The antibody in this design covers a helical, strongly acidic face of the putative catalytic core domain of MazG, an NTP pyrophosphohydrolase from Leeuwenhoekiella sp. Glutamates crowd the middle of this face, with a small hydrophobic patch to one side and a few basic residues around the rim. Every structure and binding effect described here is a computed prediction, and nothing has been measured.

The target sequence: MDDNLKKVTESHTKIVEDCLKERVRQNEKFGWNRYHHPAEWLMILGEEVGEVNEEGVNYTFSDNEAKQLKALKDMRTELVQVAAVAMAMIEDLDDHHLPIYKHIDKNDTN

The starting antibody Fv: VH: QVQLVQSGAEVRKPGASVKVSCKASGDSFRNVSISWVRQAPGQGLEWMGGIYPVYGVTNYAQAFQGRVTITANESTSTAYMELSSLRSEDTAIYYCARGKNRRRKFHYWGAGTLVTVSS VL: DIQMTQSPSTLSASIGDRVTITCRASEGVYRRLAWYQQKPGKAPKLLIYKADYLQSGAPSRFSGSGSGTDFTLTISSLQPDDFATYYCQQYEYYPLTFGGGTKLEIK

Predicted starting complex, target first:
């Protein structure tokens, strides 16, 4: 393993674990190996990003440190959900969308 | 100021269809989800479905799947809800509602459109 | 679908009373729970979002609490303007679902 990759892996272990736990929760609720049109995924992703933005507003306009801390904790939770959706989108692209175009992907073997 | 202006009251017979419009003003139609929520007389609120107009993506509650069609016209900032195979139980006020910037809670509501289904 | 159960369905109270309304979700919805106020002949109005954040312009006597499955709306000192029907709504999962409502009436 590249030394720089090892550093990132070690510093992100908890973050990745939280994201993977959310991926499992979503799959148990909505099914494993989901298919969506890319526009549907973009809607889902946009909604989760909207929740992150809301916590940014709550943080910025909070009038005390306790409210600021609460908003940052809520933001972290929303960011884990954004990351989990992005992972599900990549999975769906790899499994259901990109394979359709293998016959024209000239750089696939490189 | 965001405003949602709905079309006027409708009267229909059982078996017919109805199409209700909701025109948005004061804010971008581009970055929002428009939902339809109905309320029968003396009853609670029931989410029917919604549309994300930029992508044309729709989502419908199971109770209305197959009977409801939600569409949008971005150039006129107008969403539409069409409910088919009407029954007397469909008599209700139909609201359009939206959140701020792609959010799923409803900051803005239309005044409602009464749809009466009677023989 | 996530069922939202509100209680009580009707509540009689006097001006100045402290009022608490509850909402229970059939599955955990984190803190993605909103409260609406609706007066007769009017559209609902957002009061509380994310369980306990007061919507801009809502009176400070309204507060919310809870996470997961159990949520409450509290009015600290009931005013004449507060006699209305209140709805909770979860927004974690599609379909979006509302509670059955709590009608707050003058005693």
């Amino acid at each position: 393993m590249d030394d720089n990759l090892k550093k990132v892996t070690e510093s992100h272990t908890k973050i990745v674990e939280d994201c993977l736990k959310e991926r499992v929760r979503q799959n148990e609720k909505f099914g494993w190996n989901r298919y969506h049109h890319p526009a549907e995924w973009l809607m889902i992703l946009g909604e989760e990003v909207g929740e992150v933005n809301e916590e940014g507003v709550n943080y910025t306009f909070s009038d005390n440190e306790a409210k600021q801390l609460k908003a940052l904790k809520d933001m972290r939770t929303e960011l884990v959900q954004v990351a989990a959706v992005a992972m599900a989108m990549i999975e769906d692209l790899d499994d259901h969308h990109l394979p359709i175009y293998k016959h024209i992907d000239k750089n696939d073997t490189n | 100021q965001v405003q949602l202006v709905q079309s006027g009251a409708e009267v229909r017979k059982p078996g017919a269809s109805v199409k209700v419009s909701c025109k948005a003003s004061g804010d971008s139609f581009r970055n929002v989800s428009i939902s339809w929520v109905r309320q029968a007389p003396g009853q609670g609120l029931e989410w029917m479905g919604g549309i994300y107009p930029v992508y044309g993506v729709t989502n419908y509650a199971q109770a209305f799947q197959g009977r409801v069609t939600i569409t949008a016209n971005e150039s006129t900032s107008t969403a539409y809800m069409e409910l088919s195979s009407l029954r007397s139980e469909d008599t209700a006020i139909y609201y359009c509602a939206r959140g701020k910037n792609r959010r799923r809670k409803f900051h803005y509501w239309g005044a409602g459109t009464l749809v009466t289904v009677s023989s | 679908d996530i069922q939202m159960t509100q209680s009580p369905s009707t509540l009689s109270a006097s001006i100045g009373d402290r009022v608490t309304i509850t909402c229970r979700a059939s599955e955990g919805v984190y803190r993605r729970l909103a409260w609406y106020q609706q007066k007769p002949g009017k559209a609902p109005k957002l009061l509380i979002y994310k369980a306990d954040y007061l919507q801009s312009g809502a009176p400070s006597r309204f507060s919310g609490s809870g996470s997961g499955t159990d949520f409450t709306l509290t009015i600290s000192s009931l005013q004449p303007d507060d006699f209305a029907t209140y709805y909770c709504q979860q927004y974690e999962y599609y379909p979006l679902t509302f509670g059955g409502g709590t009608k707050l009436e003058i005693k």

Residues are numbered sequentially along each chain, not by an antibody convention. Each mutant is built from the current lead and compared with it, beginning with the starting design.

Q: What happens with tryptophan in place of light-chain Tyr49 and serine in place of light-chain Asp52?

A: The modelled interaction gets much weaker, and the mutant cannot be placed reliably on the target. In the lead, framework residue Tyr49 rests against target Glu54 and hydrogen-bonds to Asn58, while Asp52 in CDR-L2 forms a salt bridge with target Lys70. Tryptophan lacks the hydroxyl and serine lacks the charge, so either could be responsible.

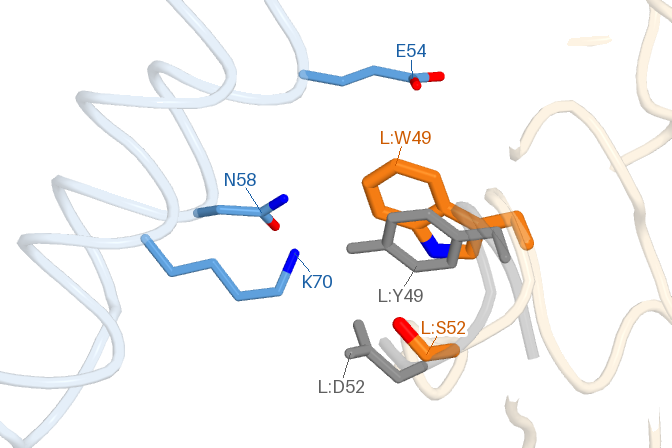
Tryptophan in place of light-chain Tyr49 and serine in place of Asp52 near target Glu54, Asn58 and Lys70, with old side chains gray, new ones orange and target residues blue. Throughout, dashed lines are the polar contacts of just the one model drawn; the text goes by what most predictions agree on, which may be fewer bonds.

Q: How about glutamine in place of heavy-chain Asn101, with asparagine in place of light-chain Arg32?

A: This is a predicted loss, with no dependable binding geometry. Asn101 in CDR-H3 only grazes the target, whereas Arg32 in CDR-L1 pairs with target Glu48 and Glu78 and hydrogen-bonds to Gln81. Giving up that long, charged side chain seems the likelier cause.

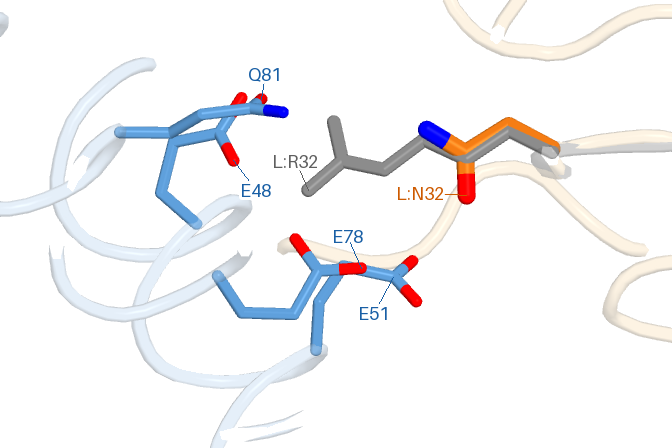
Asparagine in place of light-chain Arg32, overlaid on the earlier design's pose, with target Glu48, Glu51, Glu78 and Gln81.

Q: What about asparagine in place of heavy-chain Arg102 and isoleucine in place of light-chain Tyr93?

A: The pair is expected to enhance affinity, and this mutant becomes the current lead. Arg102 lay against target Gly46 without a salt bridge, while asparagine hydrogen-bonds to target Glu51 and the backbone of Glu47. In CDR-L3, isoleucine gives up the tyrosine's contacts with target Arg25 and Lys29 but stays against Phe30, a natural partner for a nonpolar side chain. This comparison alone cannot divide the credit.

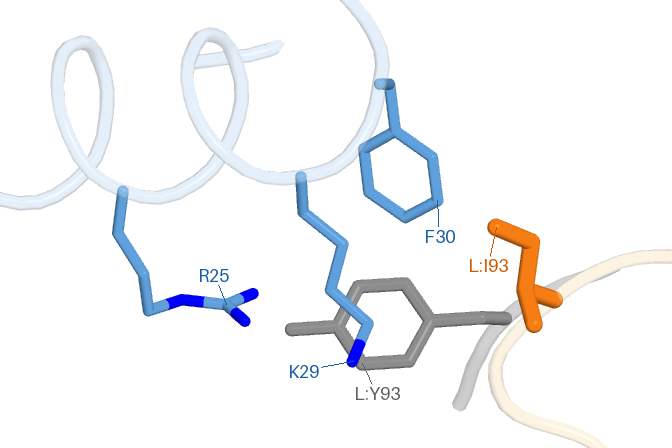
Isoleucine in place of light-chain Tyr93, with target Arg25, Lys29 and Phe30.

Q: What does arginine in place of heavy-chain Tyr52 do, together with serine in place of light-chain Asp52?

A: A large predicted loss follows, and the model finds no convincing complex. Tyr52 in CDR-H2 lies against target Met43, a nonpolar neighbour that may suit arginine poorly. The serine also removes the charge pairing with target Lys70, and it has now appeared in both mutants with steep losses.

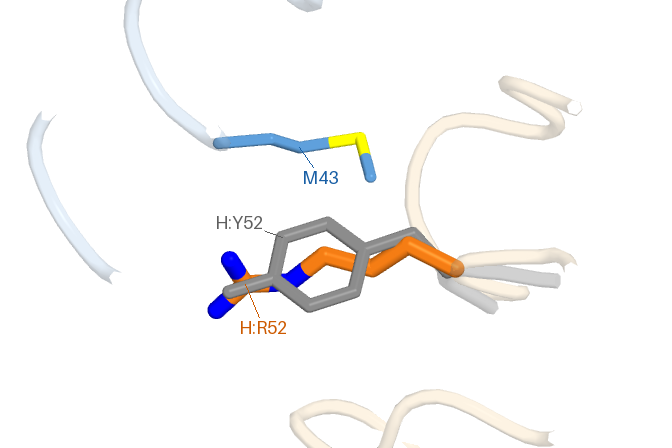
Arginine in place of heavy-chain Tyr52, with target Met43.

Q: And glutamate in place of heavy-chain Tyr52, with histidine in place of light-chain Tyr53?

A: The mutant scores below the current lead. Glutamate still reaches target Met43, but brings negative charge to an already acidic face. In CDR-L2, histidine keeps the hydrogen bonds to target Glu55 and Asp74, yet loses the one to Lys70 and the tyrosine's close fit against Glu55 and Asn58. Both replacements plausibly cost something.

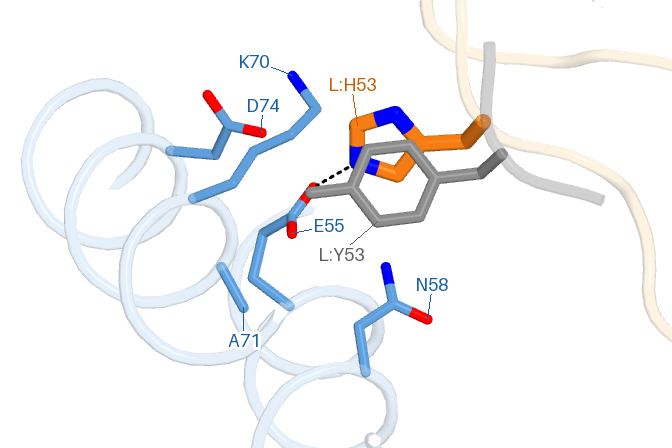
Histidine in place of light-chain Tyr53, with target Glu55, Asn58, Lys70, Ala71 and Asp74.

Q: How does the light chain respond to asparagine in place of Asp52 and tryptophan in place of Tyr94?

A: The combination is predicted to be deleterious. Asparagine still reaches target Lys70, but through a neutral hydrogen bond instead of a salt bridge. In CDR-L3, Tyr94 hydrogen-bonded to target Glu47, and tryptophan finds no lasting partner. New salt bridges from light-chain Arg31 to target Asp74 and Glu78 apparently fail to compensate.

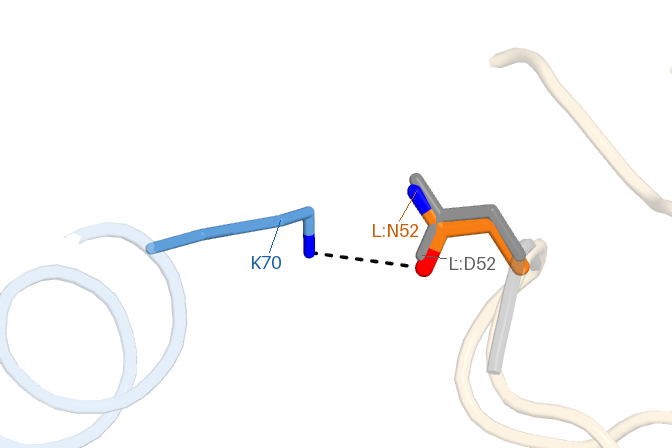
Asparagine in place of light-chain Asp52, with target Lys70.

Q: What comes of histidine in place of light-chain Lys50 and isoleucine in place of light-chain Glu92?

A: Predicted affinity falls sharply, leaving no trustworthy placement. Lys50 in CDR-L2 sits among target Glu51, Glu54, Glu55 and Glu78, pairing with each, and the shorter, mostly neutral histidine is unlikely to do the same. Glu92 in CDR-L3 forms a salt bridge with target Arg25, which isoleucine cannot make.

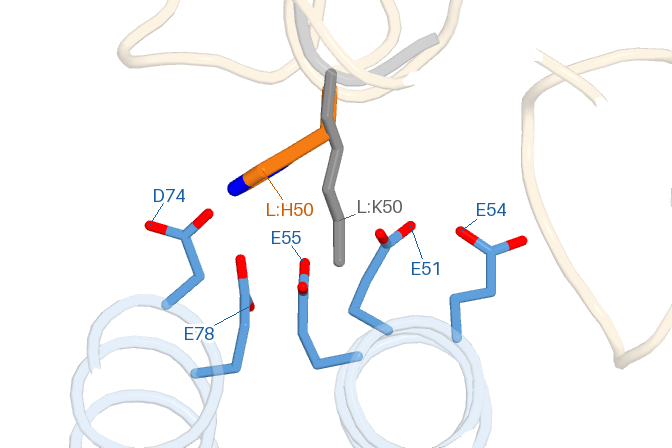
Histidine in place of light-chain Lys50, with target Glu51, Glu54, Glu55, Asp74 and Glu78.

Q: What does isoleucine in place of light-chain Asp52 do by itself?

A: It is expected to reduce affinity greatly, and the binding geometry becomes uncertain. Here a single replacement accounts for the result. Isoleucine offers target Lys70 neither a charge nor a hydrogen bond, which suggests that the aspartate's salt bridge matters and may also explain the serine mutants.

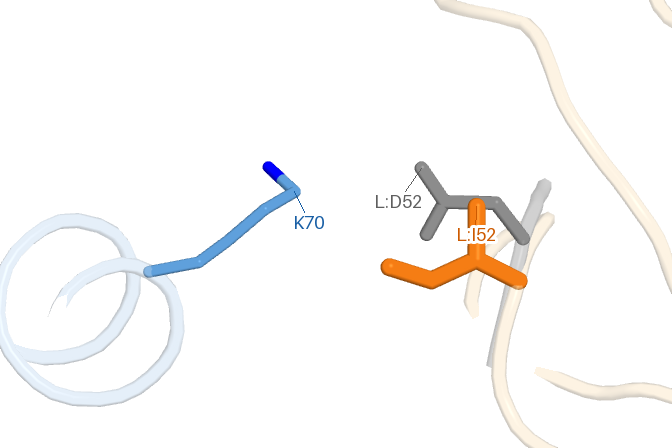
Isoleucine in place of light-chain Asp52, with target Lys70.

Q: What about phenylalanine in place of light-chain Glu92 alone?

A: The mutant scores far below the lead and settles into no reliable arrangement. Glu92 pairs with target Arg25 and lies against Lys29, so the ring swaps a complementary charge for nonpolar bulk at a basic patch. Losing this glutamate could also have contributed when it was changed alongside light-chain Lys50.

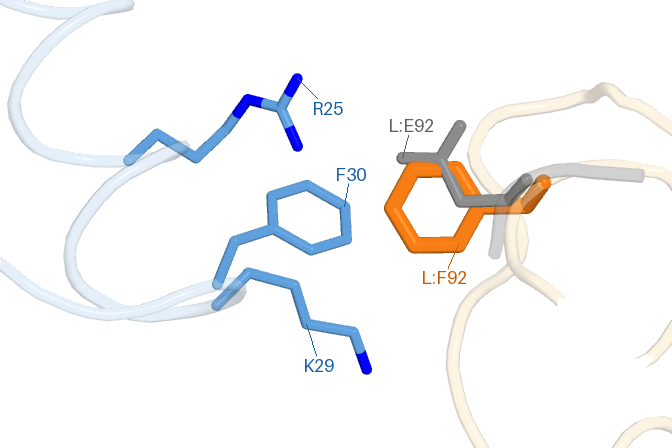
Phenylalanine in place of light-chain Glu92, with target Arg25, Lys29 and Phe30.

Q: How does the heavy chain fare with isoleucine in place of Tyr55 and glycine in place of Asn101?

A: The change is predicted to be neutral, so the lead stays. Tyr55 in CDR-H2 covers target Ala39, Leu42 and Met43, while isoleucine reaches only Ala39. Glycine drops the asparagine's faint contact with target Gly50. Nearby, heavy-chain Arg103 switches its salt bridge from target Glu47 to Glu54, so rearrangement in CDR-H3 may offset what is lost.

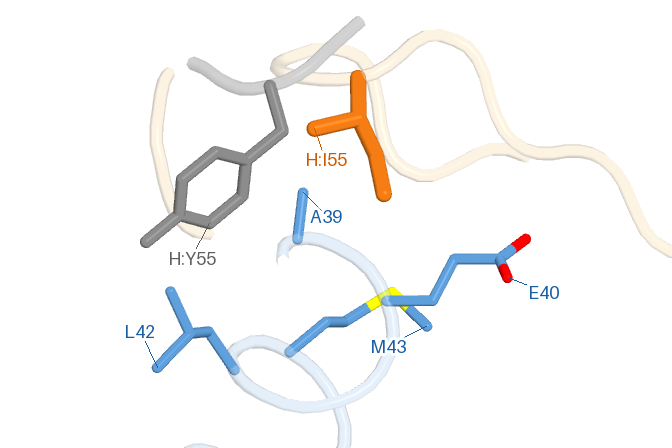
Isoleucine in place of heavy-chain Tyr55, with target Ala39, Glu40, Leu42 and Met43.

Q: What if aspartate goes in place of both heavy-chain Arg103 and light-chain Tyr30?

A: The modelled interaction is about as strong as before, and neither replacement is kept. Position 103 loses its salt bridge with target Glu47 and now puts a negative charge near target Glu54. Position 30, in CDR-L1, only brushes the target with either residue. The contacts do not explain why the charge reversal is tolerated, though it hints that Arg103 contributes little.

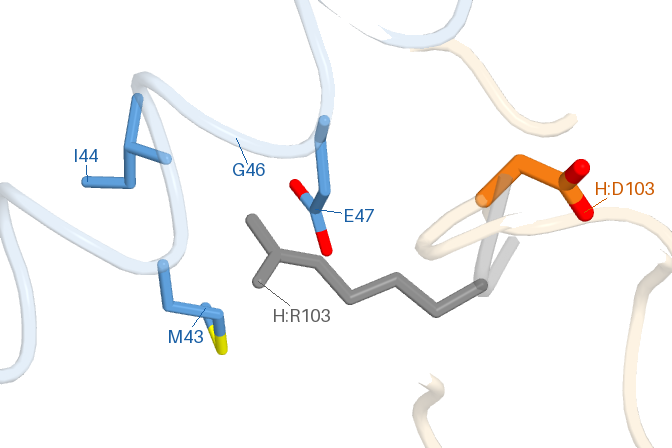
Aspartate in place of heavy-chain Arg103, with target Met43, Ile44, Gly46 and Glu47.

Q: What happens on returning to tyrosine in place of light-chain Ile93?

A: The reversal is a predicted loss, which shows that isoleucine itself is favored in this lead. Tyrosine regains its hydrogen bond to target Arg25 and its contact with Lys29, but light-chain Gly28 and Glu92 both lose their hold on that lysine. The smaller isoleucine may let the neighbouring loops sit better.

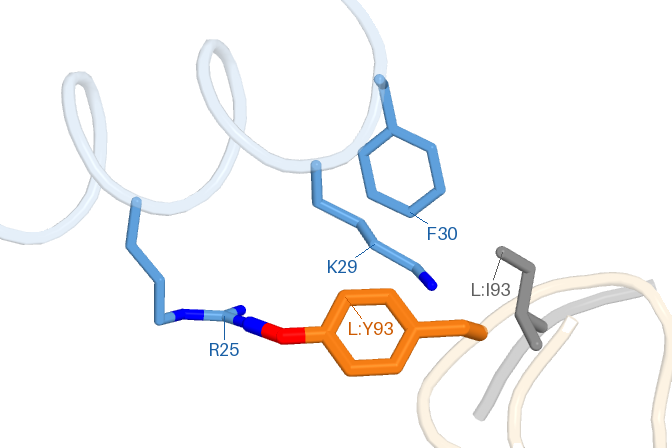
Tyrosine in place of light-chain Ile93, with target Arg25, Lys29 and Phe30.

Q: What is the effect of phenylalanine in place of heavy-chain Asn101 and isoleucine in place of light-chain Tyr30?

A: The modelled interaction gets stronger, and both replacements enter the current lead. Where asparagine skimmed target Gly50, phenylalanine lies across Gly50, Asn53, Glu54 and Val57. Glycine has no side chain, so it plausibly leaves room for a ring on the helix surface. Ile30 also finds a contact, with target Arg25, so the gain may be shared.

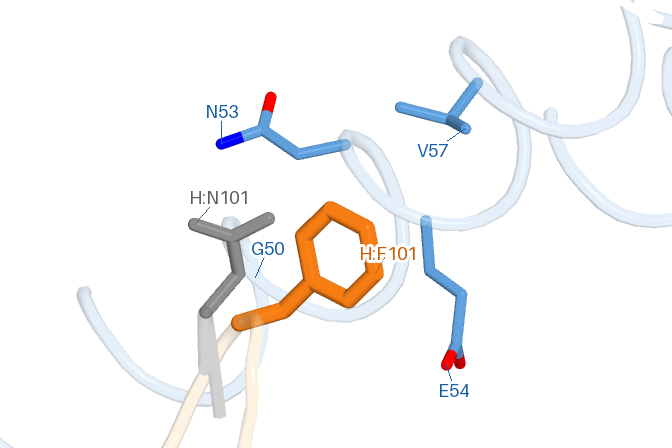
Phenylalanine in place of heavy-chain Asn101, with target Gly50, Asn53, Glu54 and Val57.

Q: How about histidine in place of heavy-chain Tyr52?

A: Predicted affinity is essentially unchanged, and the tyrosine stays. Histidine rests against target Met43 just as tyrosine does, suggesting that a smaller ring is enough and the hydroxyl is dispensable.

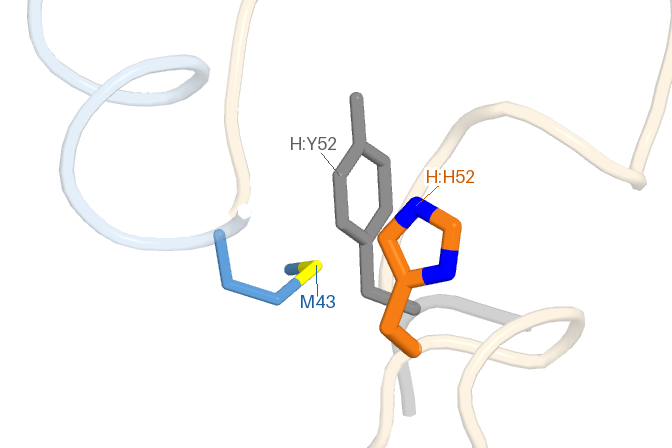
Histidine in place of heavy-chain Tyr52, with target Met43.

Q: What follows from histidine in place of light-chain Asp52 and leucine in place of light-chain Tyr53?

A: This pair is predicted to be strongly deleterious. Histidine touches target Lys70 without forming a salt bridge. Leucine cannot make the tyrosine's hydrogen bonds to target Glu55 and Asp74, and keeps only glancing contact with Glu55 and Asn58. Together they strip much of the polar complementarity from CDR-L2.

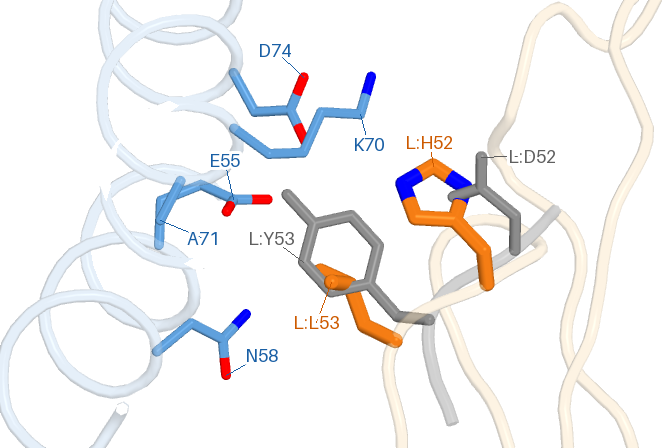
Histidine in place of light-chain Asp52 and leucine in place of Tyr53, with target Glu55, Asn58, Lys70, Ala71 and Asp74.

Q: And lysine in place of heavy-chain Arg104, with threonine in place of light-chain Lys50?

A: These replacements are expected to reduce affinity. The new CDR-H3 lysine preserves the arginine's salt bridge with target Glu47. Threonine, short and uncharged, forfeits the pairings with target Glu51, Glu55 and Glu78, making it the more probable cause.

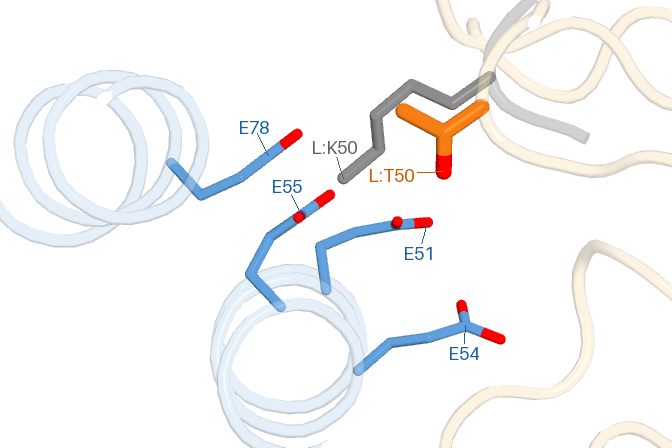
Threonine in place of light-chain Lys50, with target Glu51, Glu54, Glu55 and Glu78.

Q: What does glycine in place of heavy-chain Arg103 do?

A: It brings a predicted gain and joins the current lead. Arginine touched target Met43 and paired with Glu47, while glycine makes no persistent contact, so the contacts do not explain the improvement. Glycine may ease the loop's shape or relieve crowding among its positive charges. A dispensable arginine also fits the earlier neutral result with aspartate.

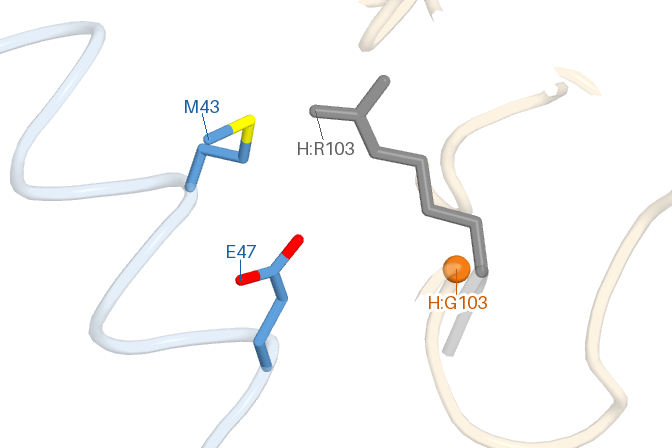
Glycine in place of heavy-chain Arg103, with target Met43 and Glu47.

That mutant is the best design overall. It carries heavy-chain Phe101, Asn102 and Gly103 with light-chain Ile30 and Ile93, and its predicted binding is far stronger than that of the starting design, though the modelled interface is only moderately certain.

The final sequence: VH: QVQLVQSGAEVRKPGASVKVSCKASGDSFRNVSISWVRQAPGQGLEWMGGIYPVYGVTNYAQAFQGRVTITANESTSTAYMELSSLRSEDTAIYYCARGKFNGRKFHYWGAGTLVTVSS VL: DIQMTQSPSTLSASIGDRVTITCRASEGVIRRLAWYQQKPGKAPKLLIYKADYLQSGAPSRFSGSGSGTDFTLTISSLQPDDFATYYCQQYEIYPLTFGGGTKLEIK

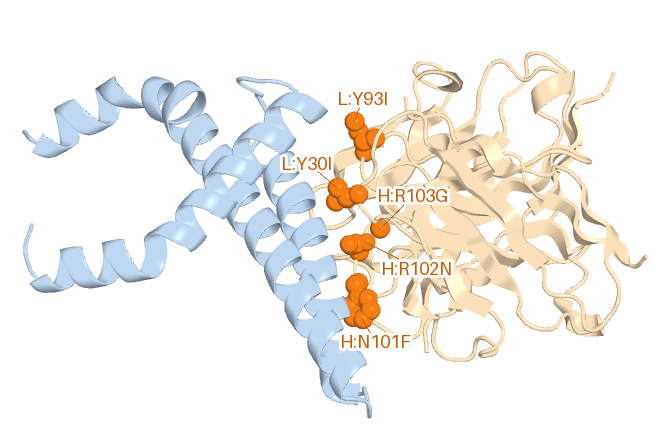
The whole final complex, with the target pale blue, the binder pale orange and the side chains that differ from the start as orange spheres.

For this target, the predictions favor charges placed against specific partners. The acidic centre is met by light-chain Arg32 and Lys50 and heavy-chain Arg104 and Lys105, the last of which was never varied. The basic rim calls for carboxylates, with light-chain Asp52 at target Lys70 and light-chain Glu92 at target Arg25. These have the clearest evidence, since a lone nonpolar replacement at either brings a large predicted loss. Light-chain Tyr49, Tyr53 and Tyr94 add hydrogen bonds that look worth keeping, although each was changed only alongside another residue.

Elsewhere the predictions favor fit over charge: a ring at heavy-chain 52 against target Met43, isoleucine at light-chain 93 against target Phe30, and a CDR-H3 with phenylalanine at 101 along the helix, a small hydrogen-bonding residue at 102 and glycine at 103. They argue against neutralizing the rim salt bridges, putting short, uncharged residues at light-chain 32 or 50, or assuming that every arginine helps just because the surface is acidic.